# Reviewing a minibinder against RsmD

The target was RsmD, a 16S rRNA (guanine(966)-N(2))-methyltransferase from Campylobacterales. All structures and binding outcomes here came from computation, not measurement.

Target sequence: MSKIFTTISSGKFKGKKLELPSLKTTRSTKSIVKGSFFDTLRNDLRGKVFIEGFGGSAVMACEALSNGALSAVAIEKDKAAFALTRKNMQSIDEINLKAVNADSFLVLPDIIASQKSPVLLYLDPPFDIRDGFDDIYDKLLTLIIRVQKDKIFMIVFEHISSFKFPENIGDFALLKTKKFGATTLSYFG

Starting design: MERRMTDDEAEKLFDAVFSKPRSPEEVARFLRNLAKDYPGERERLERIAARVRERQKRAREARAQ

Co-folded model of the target and the binder:
């Protein structure tokens, strides 16, 4: 049984290893996408709570804390995958990293509303090609309408490049997109 | 307590969803999925959706003239 790792790239925990899901990580965040995200927002993490809505291995949450976020939350629905999420976050900081076993589509509005500091929300939901991509993106739009605007500093979607978000999702406006081949980051504020 | 979506939230959602043309089947699937999450709200949400869809359709037709 082989284990695959990634490394925190910068900040307080630079060099610490995080375990990745074995075998099937084909849609995971690549180093270039992670690098671009933190190059864009690293100086904005101070004073923010980072929330990774589809947590997986919690790489983005751990990197965000390492780079100056006040705290970070990773939400993972799948109980088996959640064990990895929790393990990785506990190995870095048991106090300021919180793993939540829940469905982000159900809990994110309440979690965001409970925060005392502005939220940087990162969303990379899983997709099933056979079910059509429109259903998951419509669920994201529905979720974002329910999120309390004044709690949000920024929403960032990691998504397939063939999908184009509307210019506005309720009170959130598209500010920037950055394409990396088949993967795109879209920034809303 | 049943989950609710205010009229303003529904308008904003449907403005985003219908900002691009969708087939009747795509619209039906969206509304069916939405109704699962907001039981008891179905008729109201469908009325608002129909209003927004028609508004967006007329706006697209006006731009094409």
């Amino acid at each position: 049984m082989s284990k695959i790792f990634t490394t925190i790239s910068s900040g307080k925990f630079k060099g610490k290893k995080l375990e990745l899901p074995s075998l099937k990580t084909t849609r995971s965040t690549k180093s270039i996408v992670k690098g671009s995200f933190f190059d864009t927002l690293r100086n904005d993490l101070r004073g923010k709570v980072f929330i990774e809505g589809f947590g997986g291995s919690a790489v983005m949450a751990c990197e965000a804390l390492s780079n100056g976020a006040l705290s970070a939350v990773a939400i993972e629905k799948d109980k088996a995958a959640f064990a990895l999420t929790r393990k990785n976050m506990q190995s870095i900081d048991e106090i300021n990293l919180k793993a939540v076993n829940a469905d982000s589509f159900l809990v994110l509005p309440d979690i965001i509303a409970s925060q005392k500091s502005p939220v940087l929300l990162y969303l990379d939901p899983p997709f099933d090609i056979r079910d059509g991509f429109d259903d998951i993106y419509d669920k994201l739009l529905t979720l974002i309408i329910r999120v309390q605007k004044d709690k949000i500093f920024m929403i960032v979607f990691e998504h397939i490049s063939s999908f184009k978000f509307p210019e506005n999702i309720g009170d959130f406006a598209l500010l920037k997109t950055k394409k990396f081949g088949a993967t795109t980051l879209s920034y809303f504020g | 307590m049943e989950r609710r979506m205010t009229d303003d939230e529904a308008e904003k959602l449907f403005d985003a969803v219908f900002s691009k043309p969708r087939s009747p089947e795509e619209v039906a699937r969206f509304l069916r999925n939405l109704a699962k999450d907001y039981p008891g709200e179905r008729e109201r949400l469908e009325r608002i959706a129909a209003r927004v869809r028609e508004r967006q359709k007329r706006a697209r037709e006006a731009r094409a003239q």

The 65-residue binder lay against the target's helical stretch from D134 to R146 and its loop from P166 to D171. Binder helix 1 covered L141, T142 and I145 and reached that loop, while helix 2 and the preceding turn faced the acidic D134, D135 and D138. Residues numbered above 100 belong to the target, and all others to the binder. Each candidate was built on the current lead, initially this design.

## Helix 1 and the acidic patch

The first candidate combined K12E, K20P and R22P. K12 had packed on G170 and paired with D171, R22 had paired with D138, and K20 had no steady contact. The predicted effect was strongly unfavorable. No reliable pose emerged, plausibly because both salt bridges were removed and a negative charge now faced D171.

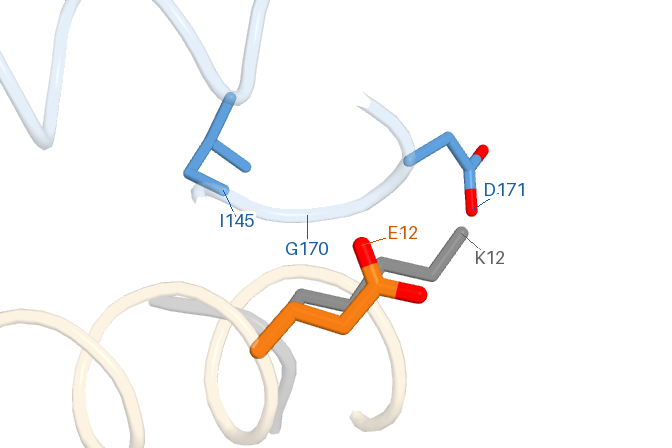
K12E overlaid on the earlier pose near I145, G170 and D171, with the old side chain gray, the new one orange and target residues blue. In every panel, a dashed line is a polar contact in that particular model; the text counts only contacts that most of the models share.

Next came L13V, K20M and F30L. L13 had rested on L141, T142 and I145, F30 on D138, and K20 on nothing consistently. This variant was expected to bind far more weakly than the current lead, and had no dependable placement. Valine may have been too short to span the hydrophobic patch.

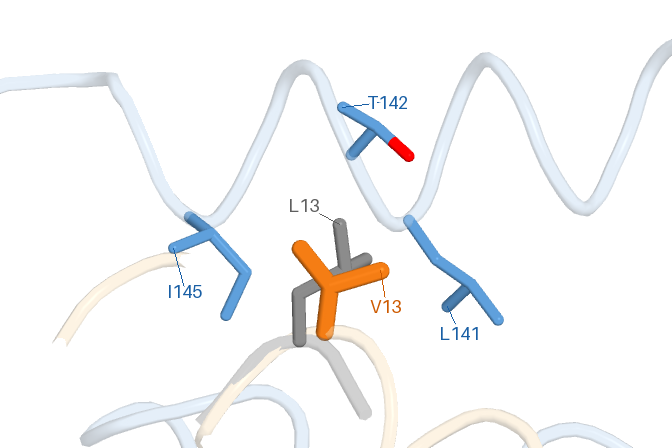
L13V beside L141, T142 and I145.

S19L, E26R and L34Q replaced a serine grazing P166, a glutamate near the like-charged D134 and a leucine grazing T142. Together they made for a much worse predicted binder, with no settled pose. Arginine should have suited the acidic patch, so the contacts left this unexplained.

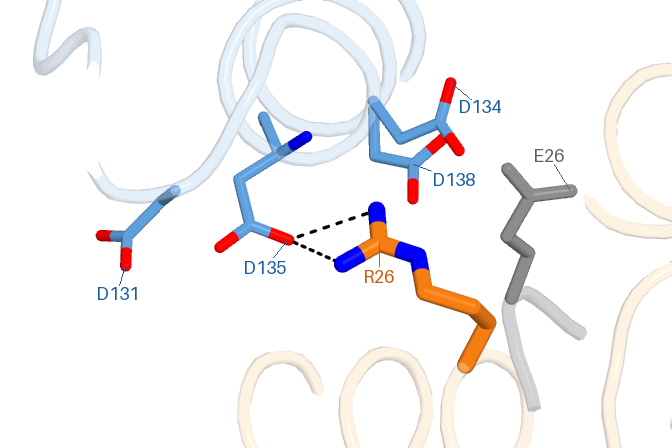
E26R near D131, D134, D135 and D138.

K12Q, A16V and Y38F altered the lysine paired with D171, an alanine lightly touching L141, P166 and N168, and a tyrosine skimming T142 and R146. The computed call was that binding fell sharply. The candidate could not be placed reliably, perhaps owing to the lost charge or to crowding at position 16.

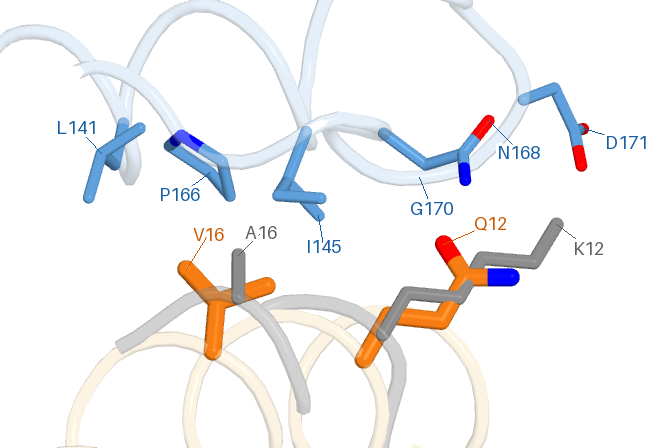
K12Q and A16V near L141, P166, N168 and D171.

A16F, K20R and F30E changed that same alanine, the unengaged lysine and the phenylalanine on D138. With these replacements, modelled binding appeared greatly diminished and the pose was uncertain. Glutamate could have repelled D138, and a ring may not have fitted at 16.

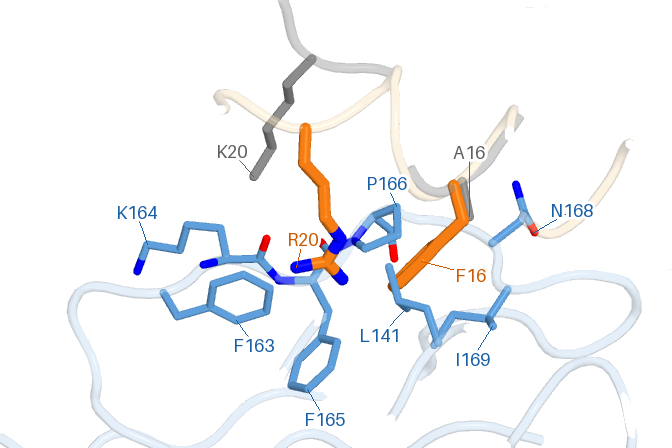
A16F and K20R overlaid on the earlier pose near L141, F163, K164 and P166.

R22M, R29A and F30Y replaced the arginines bridging to D138 and D135, along with the ring on D138. The prediction was heavily unfavorable. No credible pose formed, probably because the acidic patch had lost its positive partners.

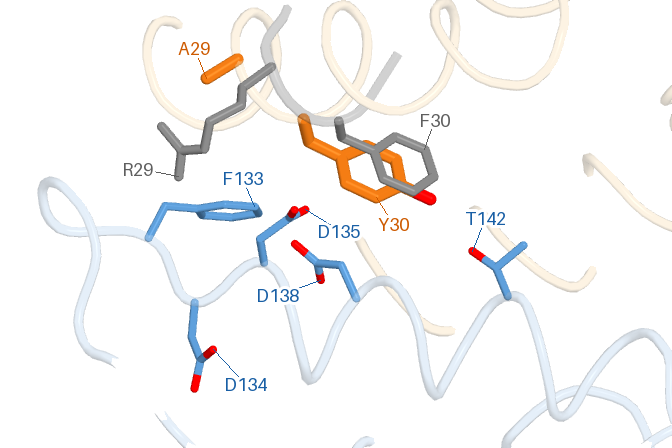
F30Y and R29A near D134, D135 and D138.

## The hydrophobic patch and its borders

E9W, K12I and N33Y changed a glutamate lying on I145, the lysine at G170 and D171, and an asparagine brushing D135. Much weaker binding was predicted, without a trustworthy pose. Added hydrophobic bulk apparently did not make up for the missing salt bridge, and may itself have clashed.

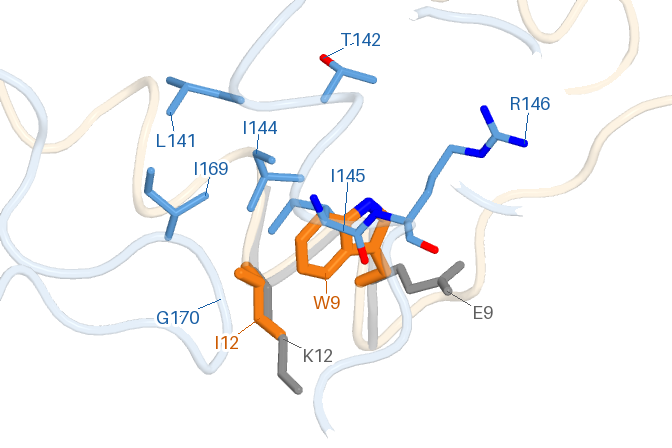
E9W and K12I overlaid on the earlier pose near I145, R146 and G170.

Another candidate carried E9V, A16L and V17N. E9 had packed on I145, A16 had sat lightly against L141 and the target loop, and V17 had grazed D138 and L141. This made for a far poorer binder in the model, with unresolved placement. Leucine may have crowded the loop, while asparagine brought polarity next to L141.

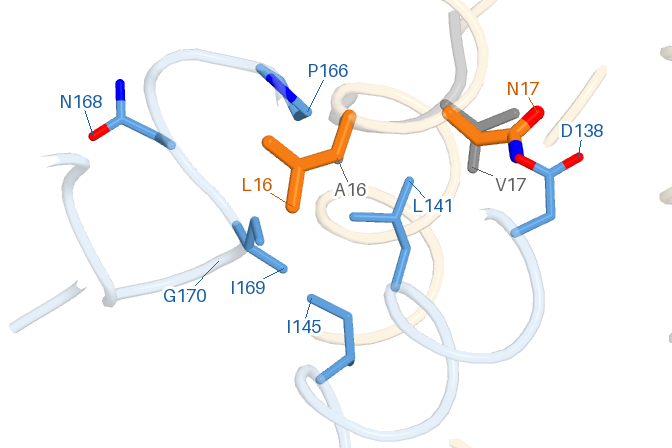
A16L and V17N overlaid on the earlier pose near D138, L141 and P166.

R3M, A16Y and F30N replaced an arginine close to the like-charged R146, the alanine beside P166 and the phenylalanine on D138. Predicted binding was down steeply, and no convincing pose remained. Every larger residue tried at 16 had accompanied a loss, suggesting little room there, though none was tested alone.

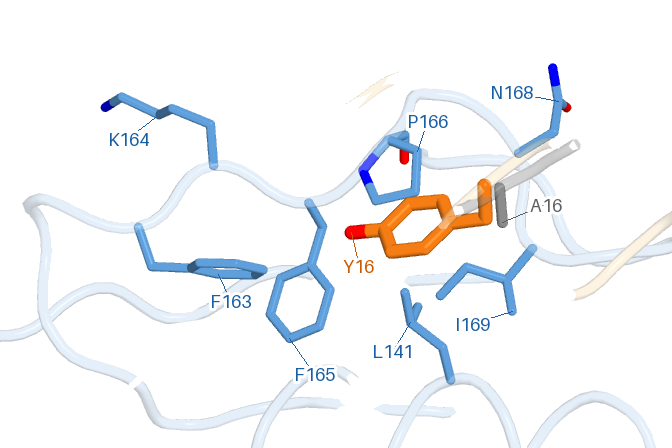
A16Y overlaid on the earlier pose near L141, F163, P166 and N168.

R3P, K12L and V17G changed the arginine near R146, the lysine bridging to D171 and the valine skimming D138 and L141. Binding appeared much reduced in the prediction, with no firm pose. Leucine could not keep the salt bridge, and glycine may have loosened helix 1.

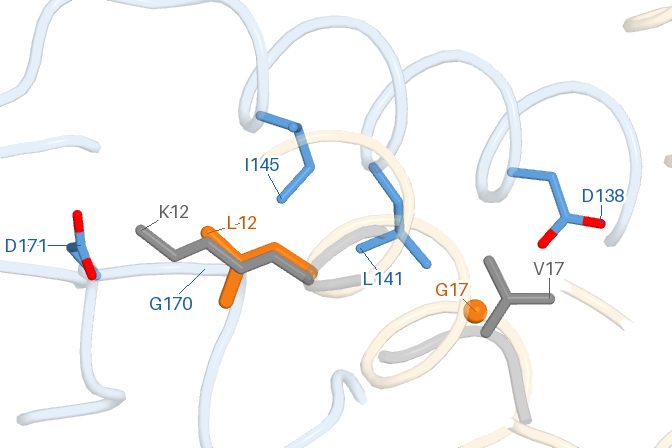
K12L and V17G overlaid on the earlier pose near D138, L141 and D171.

## Around D134, D135 and D138

R29K, F30Y and L34I altered the helix 2 residues that paired with D135, packed on D138 and grazed T142, respectively. The computed result was very unfavorable, with the binder's position undetermined. The contacts gave no clear cause for such conservative replacements, although lysine's shorter reach might have mattered.

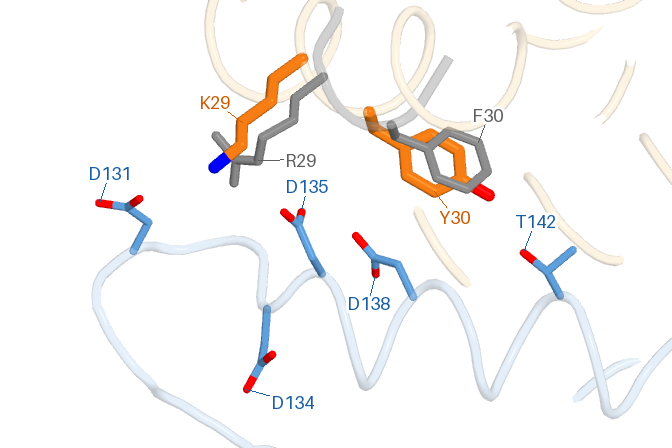
R29K and F30Y near D134, D135, D138 and T142.

V17M, K20R and F30I changed the valine just touching D138 and L141, the lysine without a steady partner and the ring on D138. This variant was expected to bind more strongly, and it became the current lead. M17 packed on D138 and R20 formed a salt bridge with D134, while I30 only brushed D138. Methionine seemed to take over the ring's packing role, with arginine adding charge complementarity. K20R had also appeared in a losing candidate, so it was no guarantee by itself.

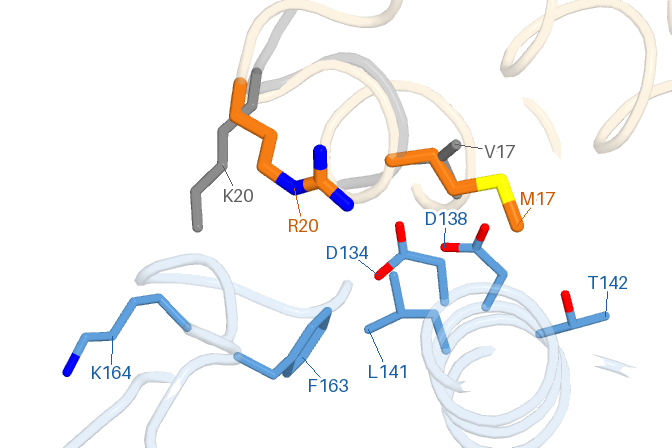
V17M and K20R near D134, D138 and L141.

## From R146 across the binding face

R3L, E9Q and A59K replaced the arginine near R146, the glutamate on I145 and a helix 3 alanine with no steady target contact. They made for a better predicted binder and were carried forward. L3 packed on R146, Q9 still lay on I145, and K59 remained unengaged. Trading repulsion for packing along the arginine's aliphatic stem was a plausible reason. However, methionine and proline had also removed that charge in losing candidates, so the gain could only be credited to the set.

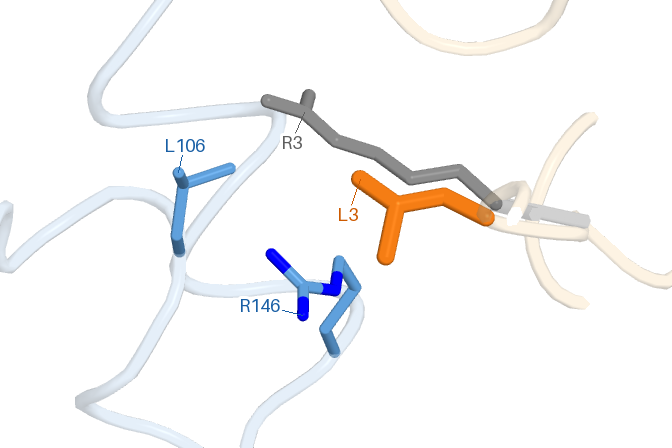
R3L near L106 and R146.

L13S, R29M and L34I changed the leucine on L141, T142 and I145, the arginine paired with D135 and the leucine grazing T142. Here the prediction was that binding dropped severely. S13 retained only T142, M29 packed on D135 without a salt bridge, and I34 had no steady contact. L3 shifted from R146 to L106, and K12 gained I145. That rearrangement probably could not repay the lost hydrophobic cover and charge pairing.

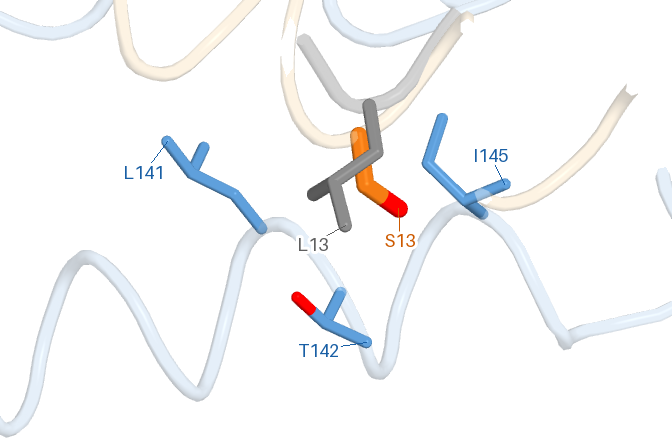
L13S beside L141, T142 and I145.

L3Q, K12R and I30H replaced the leucine on R146, the lysine at G170 and D171, and the isoleucine brushing D138. In their presence, modelled binding appeared far weaker and no secure pose was found. Position 12 stayed positive, so either lysine's shape mattered or the polar replacements at 3 and 30 were costly.

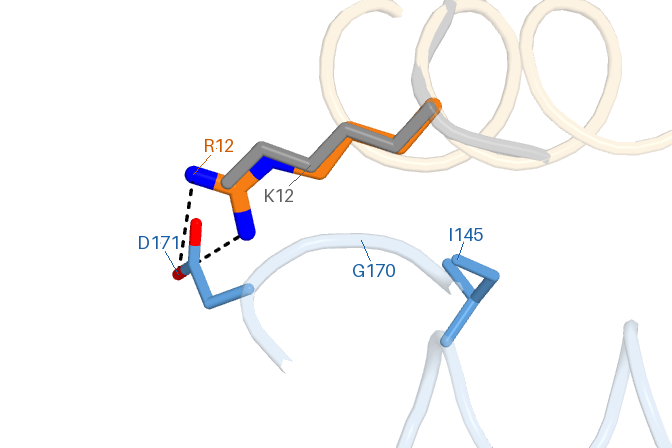
K12R near I145, G170 and D171.

D15T, Y38F and E41D changed the tyrosine skimming T142 and R146 and two acidic residues lacking steady target contacts. The predicted effect was favorable, and this candidate became the current lead. F38 packed on T142 and R146, while T15 and D41 stayed unengaged. Losing the hydroxyl may have let the ring settle closer. Y38F had earlier accompanied a loss alongside K12Q and A16V, so its value likely depended on context.

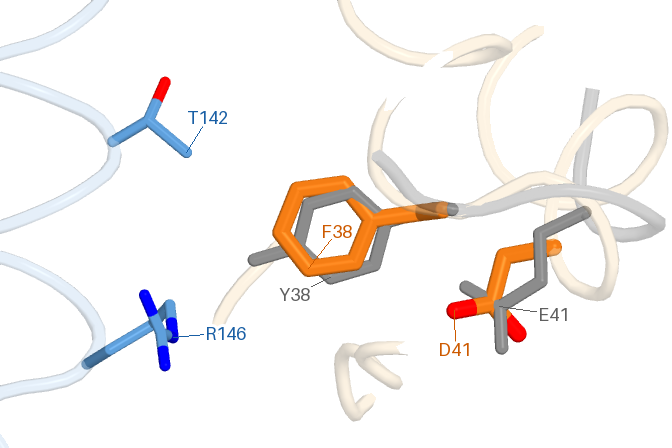
Y38F and E41D, shown with the target's T142 and R146.

R22H, E26P and L34N altered the arginine paired with D138, the glutamate near D134 and the leucine grazing T142. The variant was predicted to bind much less well than the current lead, and lacked a reliable pose. Mostly neutral histidine was probably a poor partner for D138, and proline may have disturbed helix 2.

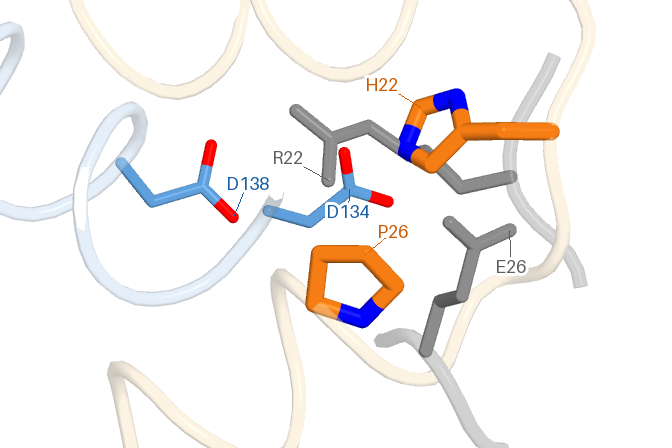
E26P and R22H overlaid on the earlier pose near D134 and D138.

M17K, R20N and F38Q replaced the methionine on D138, the arginine bridging to D134 and the ring on T142 and R146. This made for a far worse computed binder that could not be positioned with confidence. Giving up nonpolar packing and a salt bridge together was the likely cause.

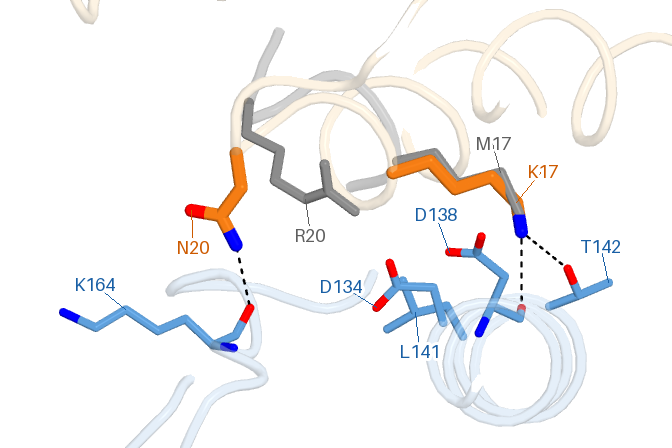
M17K and R20N near D134, D138 and L141.

## What the target wanted

The best design carried R3L, E9Q, D15T, V17M, K20R, F30I, Y38F, E41D and A59K. It was predicted to bind far better than the start, with a confidently modelled interface.

Final design: MELRMTDDQAEKLFTAMFSRPRSPEEVARILRNLAKDFPGDRERLERIAARVRERQKRKREARAQ

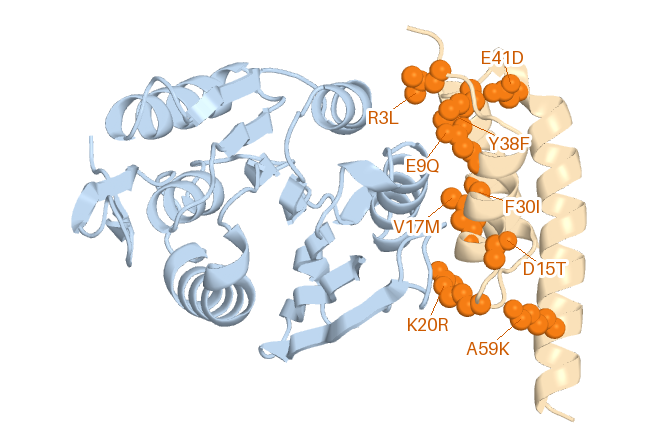
The final complex, with the target pale blue, the binder pale orange and side chains differing from the start as orange spheres.

Replacements always came in groups, so these preferences remain inferences. The predictions favored a hydrophobic center, with L13 covering L141, T142 and I145, M17 lying on D138 and Q9 on I145. At the R146 end, they favored nonpolar L3 and F38. They also favored positive side chains facing the target's aspartates: K12 for D171, R20 for D134, R22 for D138 and R29 for D135. Position 30 did not need a ring, at least with M17 and R20 present.

The predictions argued against shrinking L13, enlarging A16, placing polar residues or glycine at 17, and replacing K12, R22 or R29, even conservatively. Candidates that changed L34 or introduced proline also fared badly. E26 remained near the like-charged D134, but neither candidate that replaced it improved predicted binding.